Mutational analysis of a nanobody against a Lentzea DUF4258 protein

The site on this DUF4258 domain-containing protein from Lentzea posed a mixed chemical problem. Its aromatic side chains lay among acidic and basic ones, so a binder had to cover greasy surface without leaving charges buried and unpaired.

Target sequence: MDHLHRIEYRRRKPSGALDLELVEEVVDHGWYIRKGEEWRRHYTLECAHDFLSRTETKAGTFAVSVWRDGVRVCTVAMEWSPTKG

Starting nanobody (VHH): EVQLQESGGGLVQAGGSLRLSCAASGSIARYNYLGWYRQAPGKQREVVAVISRLGFIDYVDSVKGRFTISRDNAKNTVYLQMNSLKPEDTAVYYCNVRNIRNRDDNEWGKGTLVTVSS

In silico complex, binder last:
């Protein structure tokens, strides 16, 4: 059964505010069947690294949230730099 | 698309070890996930071990501490070292590569049989 993941990318401003900058939707084909918090975090980071690289997003600090079929299942904080491979 | 071929399966006594190899016909470096899955008779295929492009590794609980997944991007090969084997590890083991965003970027090997006798 396929599930819809909505992934929201919020950039942290110097004030500490979180601004929604990017959104993508990804069809999950059963990969997210592992339910441990650590796996969800790793999945979210893989999605973010791939998407932010492909969109050539400028460096910054992001809060990245995954919503599965309308329910938020993970939020991670990350540092992003487009010059890292 | 890459083609995957597993090797290293066979018959082994409980407590023994096997090393599975998965040779790819092309580059595996760009896939988000490389993994080993297994299917025992009458059961659904289950994840055994996964290694991500960023280097995250995860195992099903029943194999933690006994199995080790690794990769060699230069040789386009994924490995599964299986130690302290138990009869319940008996299954066909499949190699898999996949991306997050493209359903069709998901390739499976033909499988290699592992039989663990008591």
């Amino acid at each position: 059964m396929d599930h819809l993941h909505r992934i929201e990318y919020r950039r942290r401003k110097p004030s500490g505010a979180l601004d929604l900058e990017l959104v993508e939707e990804v069809v999950d084909h059963g990969w997210y069947i592992r339910k441990g918090e650590e796996w969800r975090r790793h999945y979210t980071l893989e999605c973010a690294h791939d998407f932010l690289s492909r969109t050539e997003t400028k460096a910054g600090t992001f809060a990245v949230s995954v919503w599965r079929d309308g329910v938020r299942v993970c939020t991670v904080a990350m540092e992003w730099s487009p010059t890292k491979g | 698309e890459v083609q995957l071929q597993e090797s290293g399966g066979g018959l082994v006594q409980a407590g023994g070890s096997l090393r599975l190899s998965c040779a790819a016909s092309g580059s595996i470096a760009r896939y988000n996930y490389l993994g080993w899955y297994r299917q025992a008779p009458g059961k659904q295929r289950e994840v055994v071990a996964v290694i991500s492009r960023l280097g995250f590794i995860d195992y099903v609980d029943s194999v933690k501490g006994r199995f080790t997944i690794s990769r060699d991007n230069a040789k386009n090969t994924v490995y599964l070292q299986m130690n302290s084997l138990k009869p319940e590890d008996t299954a066909v083991y499949y190699c898999n590569v996949r991306n997050i965003r493209n359903r069709d970027d998901n390739e499976w090997g033909k499988g290699t049989l592992v039989t663990v006798s008591s």

All structures and binding effects described here are computed estimates that only experiments could confirm. Residues are numbered sequentially along each chain, without an antibody numbering scheme, and every mutation is in the binder.

Initially, the binder's CDR1 and CDR2 loops covered target Trp31, Trp39 and the helical surface from His42 to His49, while CDR3 arginines paired with target Asp2, Glu24 and Asp50. Each variant was compared with the working design, the best one up to that point.

1. Ser52Leu+Asn106Glu was predicted to stabilize the complex and became the working design. In CDR2, Ser52 had hydrogen-bonded to target Glu46. Leucine gave up that bond but packed against both Glu46 and Trp39. The pose shifted, bringing binder Phe56 against target Glu38 and Trp39. CDR3 position 106 made no lasting contact, so added hydrophobic packing seemed the likelier cause, although it was not tested alone.

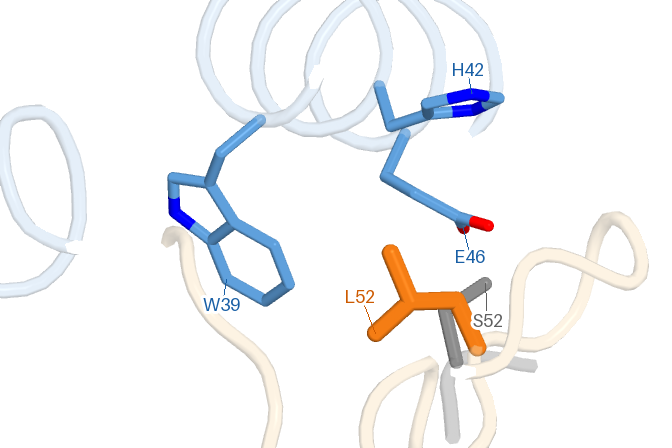
Ser52Leu beside target Trp39, His42 and Glu46, with the old side chain in gray, the new one in orange and target residues in blue. Here and below, any dashes link polar atoms that lie close in one sampled model; a bond that most other predictions lack is treated as absent in the text.

2. With Arg53Lys+Leu54Phe+Phe56Ile+Tyr59Lys, all in CDR2, computed binding fell sharply. No reliable pose emerged. Leu54 had fitted against target Leu45, Glu46 and His49, and Phe56 against Glu38, Trp39 and His42. Enlarging one while removing the other's ring may have spoiled the fit along the helix.

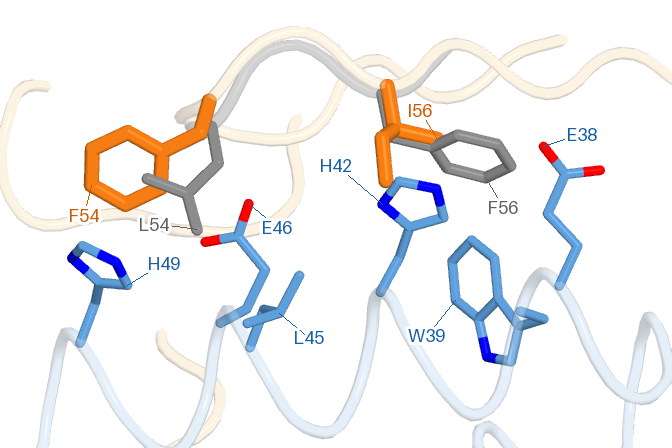
Leu54Phe and Phe56Ile, laid onto the earlier pose, near target Trp39, His42, Leu45 and His49.

3. Asn32Arg+Phe56Gln+Tyr59Lys+Arg101Tyr was predicted to destabilize the complex severely. The binder could not be placed confidently. The mutations removed both the CDR2 ring at 56 and the CDR3 charge that had paired Arg101 with target Glu24 and Asp50, but their effects could not be separated.

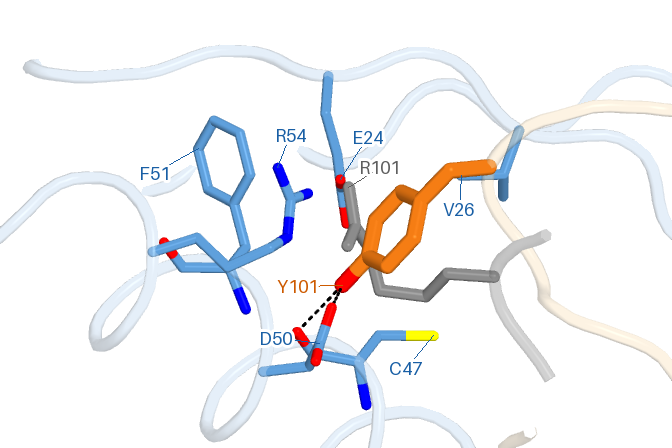
Arg101Tyr near target Glu24, Cys47, Asp50 and Arg54.

4. Computed binding went down for Val50Met+Asn99Asp. In CDR2, methionine reached target Tyr32 and Trp39, whereas valine had only grazed Arg34 and Trp39. In CDR3, Asn99 had hydrogen-bonded to target Asp50, but aspartate held no stable contact. Replacing a hydrogen-bond donor with an acid near another acid plausibly outweighed the extra packing.

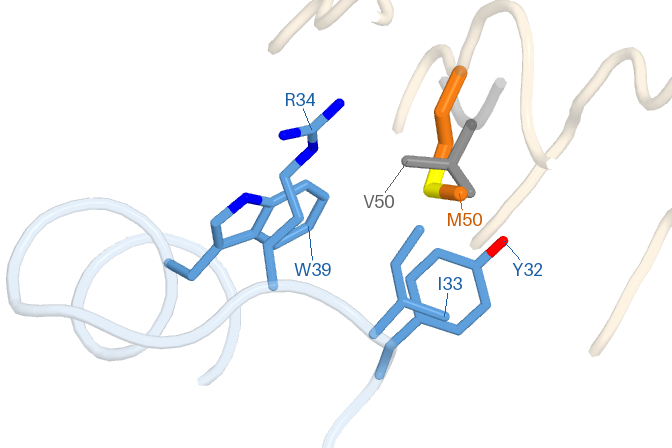
Val50Met near target Tyr32, Arg34 and Trp39.

5. Asn32Arg+Asn99Glu+Ile100Val lowered computed binding greatly. New salt bridges did form, from CDR1 Arg32 to target Glu24 and Asp50 and from CDR3 Glu99 to target Arg54. However, the pose moved, and Val100 lay on target Val26, away from the Tyr43, Glu46 and Cys47 surface that isoleucine had covered. CDR2 also lost contacts, suggesting that the ion pairs did not repay the disturbed packing.

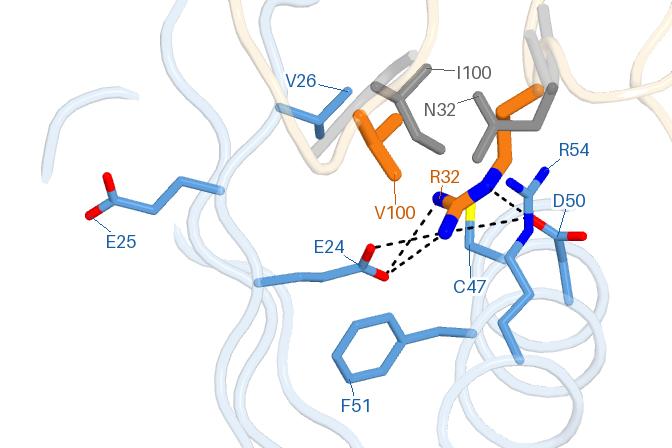
Asn32Arg and Ile100Val near target Glu24, Val26, Cys47 and Asp50, with the old binder laid onto the new pose.

6. For Asn32Glu+Val50Leu+Arg53Leu+Arg103Gln, a large destabilization was predicted. Glu32 brought a negative charge close to target Asp50. In CDR3, Gln103 hydrogen-bonded to target Asp28 and His29 but gave up arginine's salt bridge to Asp2. Leu50 packed on target Trp39 and Leu53 kept the backbone bond to Glu46, leaving electrostatics as the most apparent liability.

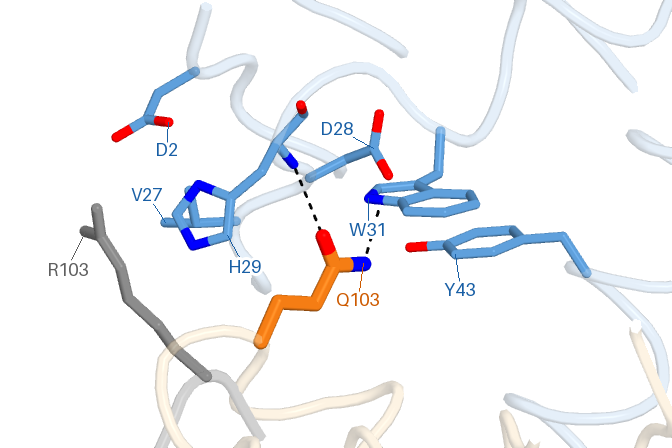
Arg103Gln near target Asp2, Asp28 and His29.

7. Tyr33Asp+Arg53Tyr+Asn99Gly+Ile100Val sent computed binding far down. No dependable pose was found. In CDR1, Tyr33 had rested against target Trp31 and Trp39, a surface poorly suited to a small carboxylate. The variant also removed the side chain that bonded to target Asp50 and shortened Ile100, so several causes were possible.

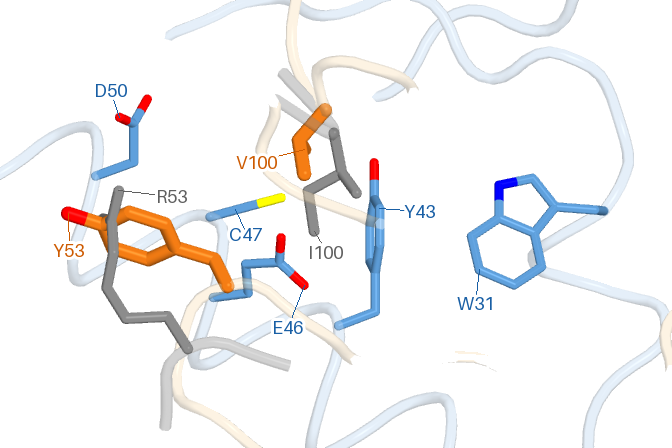
Ile100Val and Arg53Tyr near target Tyr43, Glu46, Cys47 and Asp50.

8. Computed binding went up with Tyr33Phe+Phe56Tyr+Arg101His+Arg103Pro, and all four mutations were carried forward. Phe33 packed against target Trp39 and Tyr43, while Tyr56 kept the contacts of phenylalanine. His101 hydrogen-bonded to target Glu24 and lay against Val26, Cys47 and Arg54, probably easing the repulsion between arginine and target Arg54. Pro103 stayed on target His29, and binder Asn32 gained hydrogen bonds to target Glu46 and Asp50. No single mutation could be credited, but the CDR3 salt bridges were dispensable in this combination.

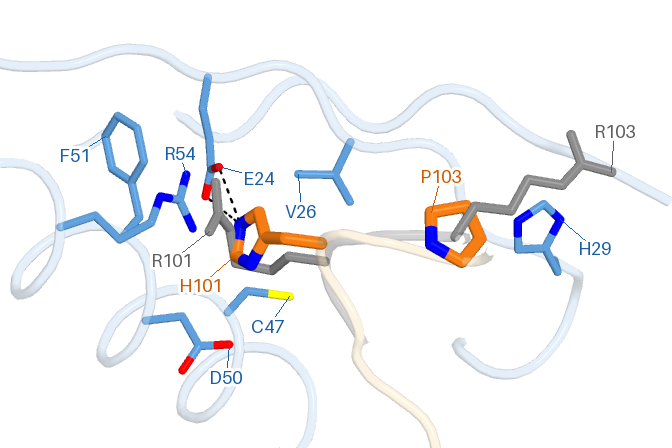
Arg101His and Arg103Pro near target Glu24, Val26, His29 and Arg54.

9. Tyr56Val+Asp58Leu+Ile100Val was predicted to be strongly destabilizing. Val56 no longer reached target Glu38, and Leu58, also in CDR2, kept its packing but could not form aspartate's salt bridge to target Lys35. Val100 retained isoleucine's partners, so the CDR2 losses offered the more visible explanation.

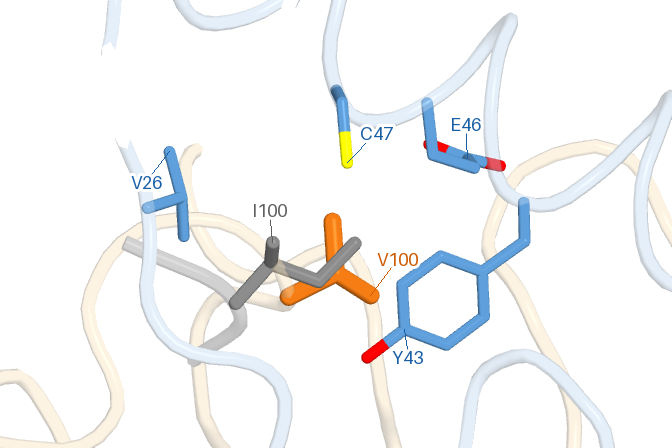
Ile100Val near target Tyr43, Glu46 and Cys47.

10. Leu54Val+Tyr56Thr caused a steep drop in computed binding. The model gave no trustworthy pose. Both replacements were shorter and β-branched, and probably could not span the target surface from Glu38 to His49 that leucine and tyrosine had covered.

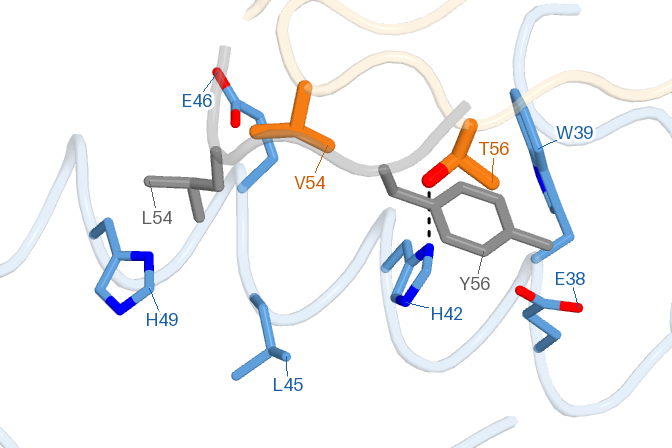
Leu54Val and Tyr56Thr near target Trp39, His42, Leu45 and His49.

11. Under Asn32Asp+Leu52Gly+Arg53Gly+Tyr56Phe, computed binding declined steeply. Asp32 faced target Glu46 and Asp50 with a like charge where asparagine had made hydrogen bonds. Gly52 lost the packing on target Trp39 and His42, and Phe56 lost Glu38. Gly53 kept its backbone bond to target Glu46 but lacked arginine's salt bridge to Asp50. Repulsion and lost packing probably both contributed.

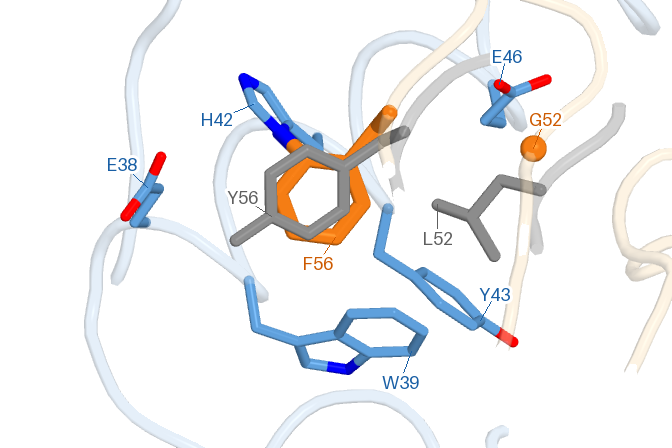
Tyr56Phe and Leu52Gly near target Glu38, Trp39, His42 and Glu46.

12. The prediction for Leu52Ser+Tyr56Phe+Asn102Asp was a much less stable complex. Ser52 regained its hydrogen bond to target Glu46 but left Trp39 and His42, and Phe56 moved from Glu38 and Trp39 toward Leu45. Binder Asp58 lost its salt bridge to target Lys35, while CDR3 position 102 remained out of steady contact. As in variant 1, leucine appeared to suit position 52 better than serine.

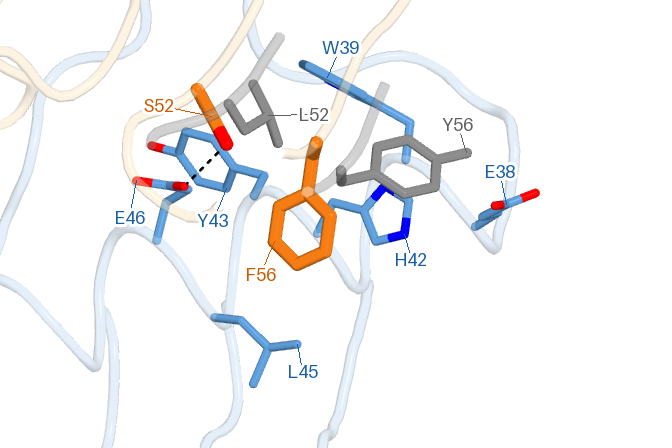
Tyr56Phe and Leu52Ser near target Trp39, His42, Leu45 and Glu46.

13. Arg53Gln+Arg98Asn reduced computed binding. Gln53 preserved the backbone bond to target Glu46 but lost the salt bridge to Asp50. In CDR3, Asn98 only brushed target Trp31, against which arginine had packed. Binder Asn32 also lost its hydrogen bonds, and the decline may have reflected these losses together.

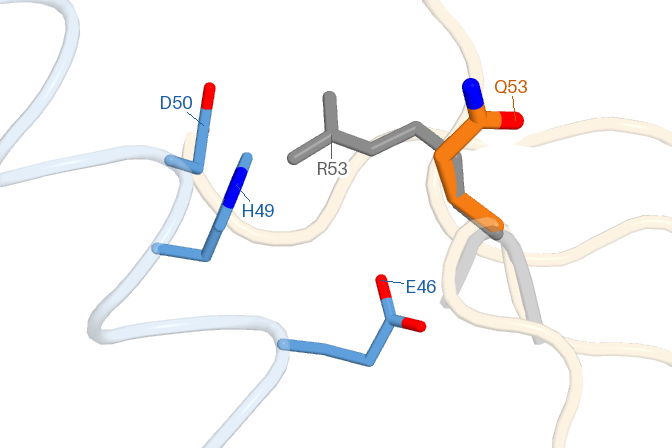
Arg53Gln near target Glu46, His49 and Asp50.

14. Leu34Val+Arg53Gly+Asn99Tyr raised computed binding, making this variant the working design. Asn99 had by then no lasting contact, whereas Tyr99 packed on target Asp50 and hydrogen-bonded to Asp50 and Arg54, as suits a hydroxyl that can both donate and accept. Gly53 kept the backbone bond to target Glu46, and CDR1 position 34 made no steady contact. Tyrosine plausibly drove the gain, which came despite losing the Arg53 salt bridge and the Asn32 hydrogen bonds.

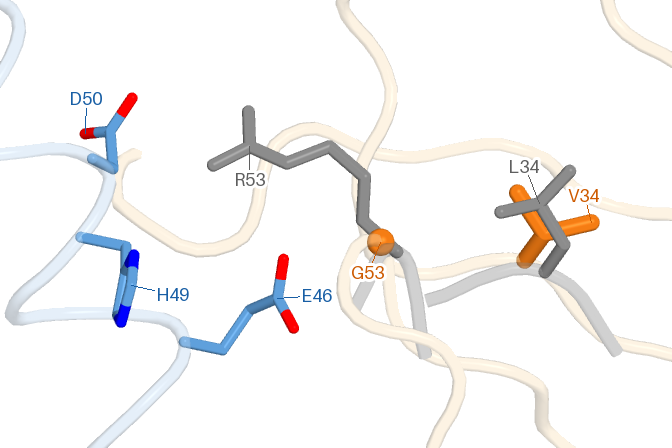
Arg53Gly and Leu34Val, shown with target Glu46, His49 and Asp50.

15. Gly53Arg+Tyr56Phe+Tyr99Gln was predicted to destabilize the complex. Arg53 restored the salt bridge to target Asp50, binder Asn32 recovered its hydrogen bonds, and Phe56 kept tyrosine's partners. Gln99, however, made no persistent contact. This supported a role for Tyr99, although the missing hydroxyl at 56 could also have mattered.

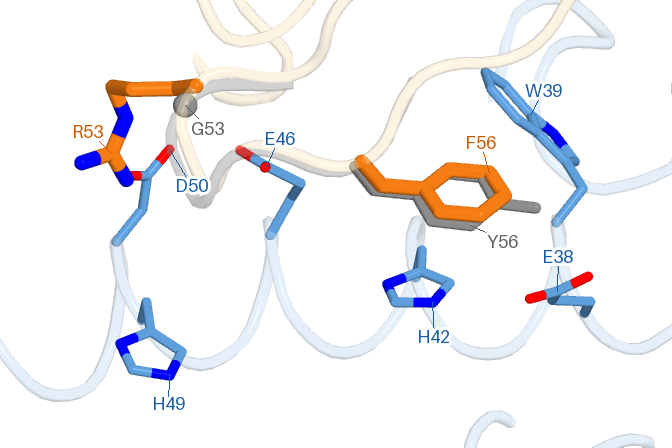
Tyr56Phe and Gly53Arg near target Trp39, His42, Glu46 and Asp50.

16. With Val50Gln+Leu52Tyr+Tyr56Phe+Arg98Lys, computed binding went down substantially. Gln50 and Lys98 packed on target Trp39 and Trp31, respectively, but the pose shifted and binder Phe33, Tyr52 and Phe56 all lost contact with Trp39. The bonds from binder Asp58 to target Arg34 and from binder Tyr99 to target Asp50 also broke. Tyrosine may have been too bulky for position 52.

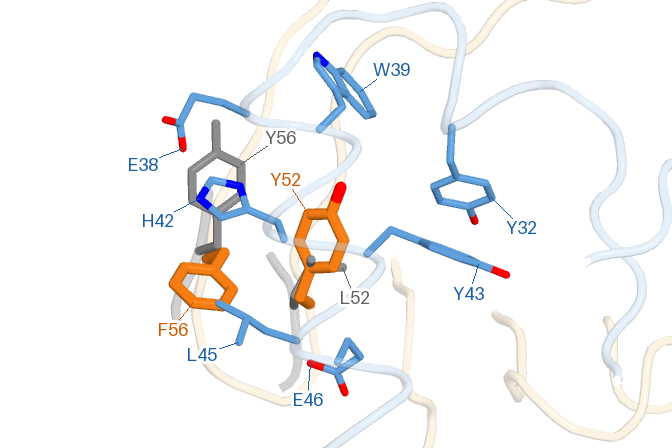
Leu52Tyr and Tyr56Phe near target Trp39, His42, Leu45 and Glu46.

17. Leu52Asn+Tyr56Leu+Pro103Ser was predicted to destabilize the complex greatly. No credible pose remained. Leu52 and Tyr56 had jointly covered target Trp39 and His42, which a polar amide and a non-aromatic side chain probably did less well. The effect of replacing Pro103, beside target His29, was unresolved.

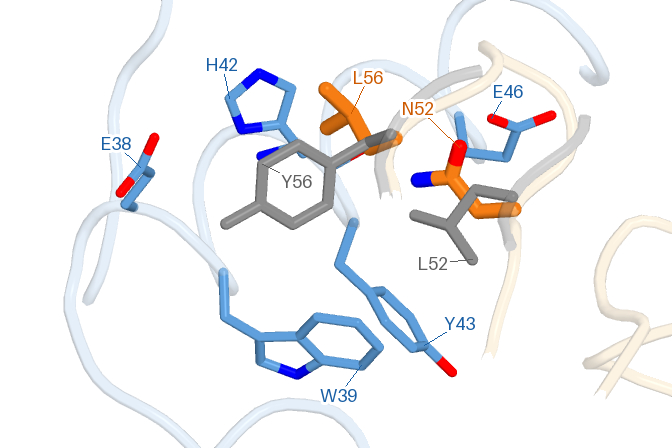
Leu52Asn and Tyr56Leu, laid onto the earlier pose, near target Glu38, Trp39, His42 and Glu46.

Variant 14 was the best design overall, combining its own mutations with those of variants 1 and 8. Its interface was modelled with confidence, and its computed binding was far above that of the starting nanobody.

Final sequence: EVQLQESGGGLVQAGGSLRLSCAASGSIARYNFVGWYRQAPGKQREVVAVILGLGYIDYVDSVKGRFTISRDNAKNTVYLQMNSLKPEDTAVYYCNVRYIHNPDDEEWGKGTLVTVSS

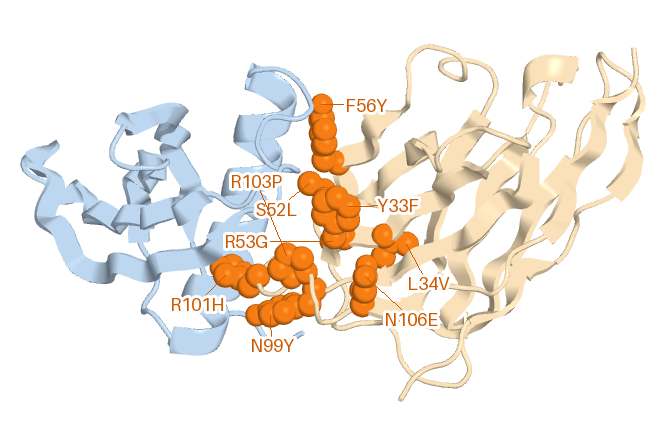
The final complex, with the target in pale blue, the binder in pale orange and side chains that differ from the start as orange spheres.

Although mutations were only tested in groups, the predictions favored hydrophobic and aromatic coverage of the target's helical face. Binder Phe33, Val50, Leu52 and Tyr56 gathered around target Trp39, with a medium aliphatic side chain preferred at 52 and a ring, apparently best as tyrosine, at 56. Leu54 covered target Leu45 and His49, and Ile100 covered Tyr43 and Cys47. Position 53 bonded to target Glu46 through its backbone and could do without a side chain.

Around this core, the predictions favored Asp58 opposite target Arg34 and Lys35, and the polar rings of Tyr99 and His101 among target Glu24, Asp50 and Arg54. They disfavored variants that put an acid at 32, 33 or 99, shortened 54 or 100, removed the ring at 56, or made 52 much smaller, bulkier or polar. Extra salt bridges did not raise computed binding when core packing was lost.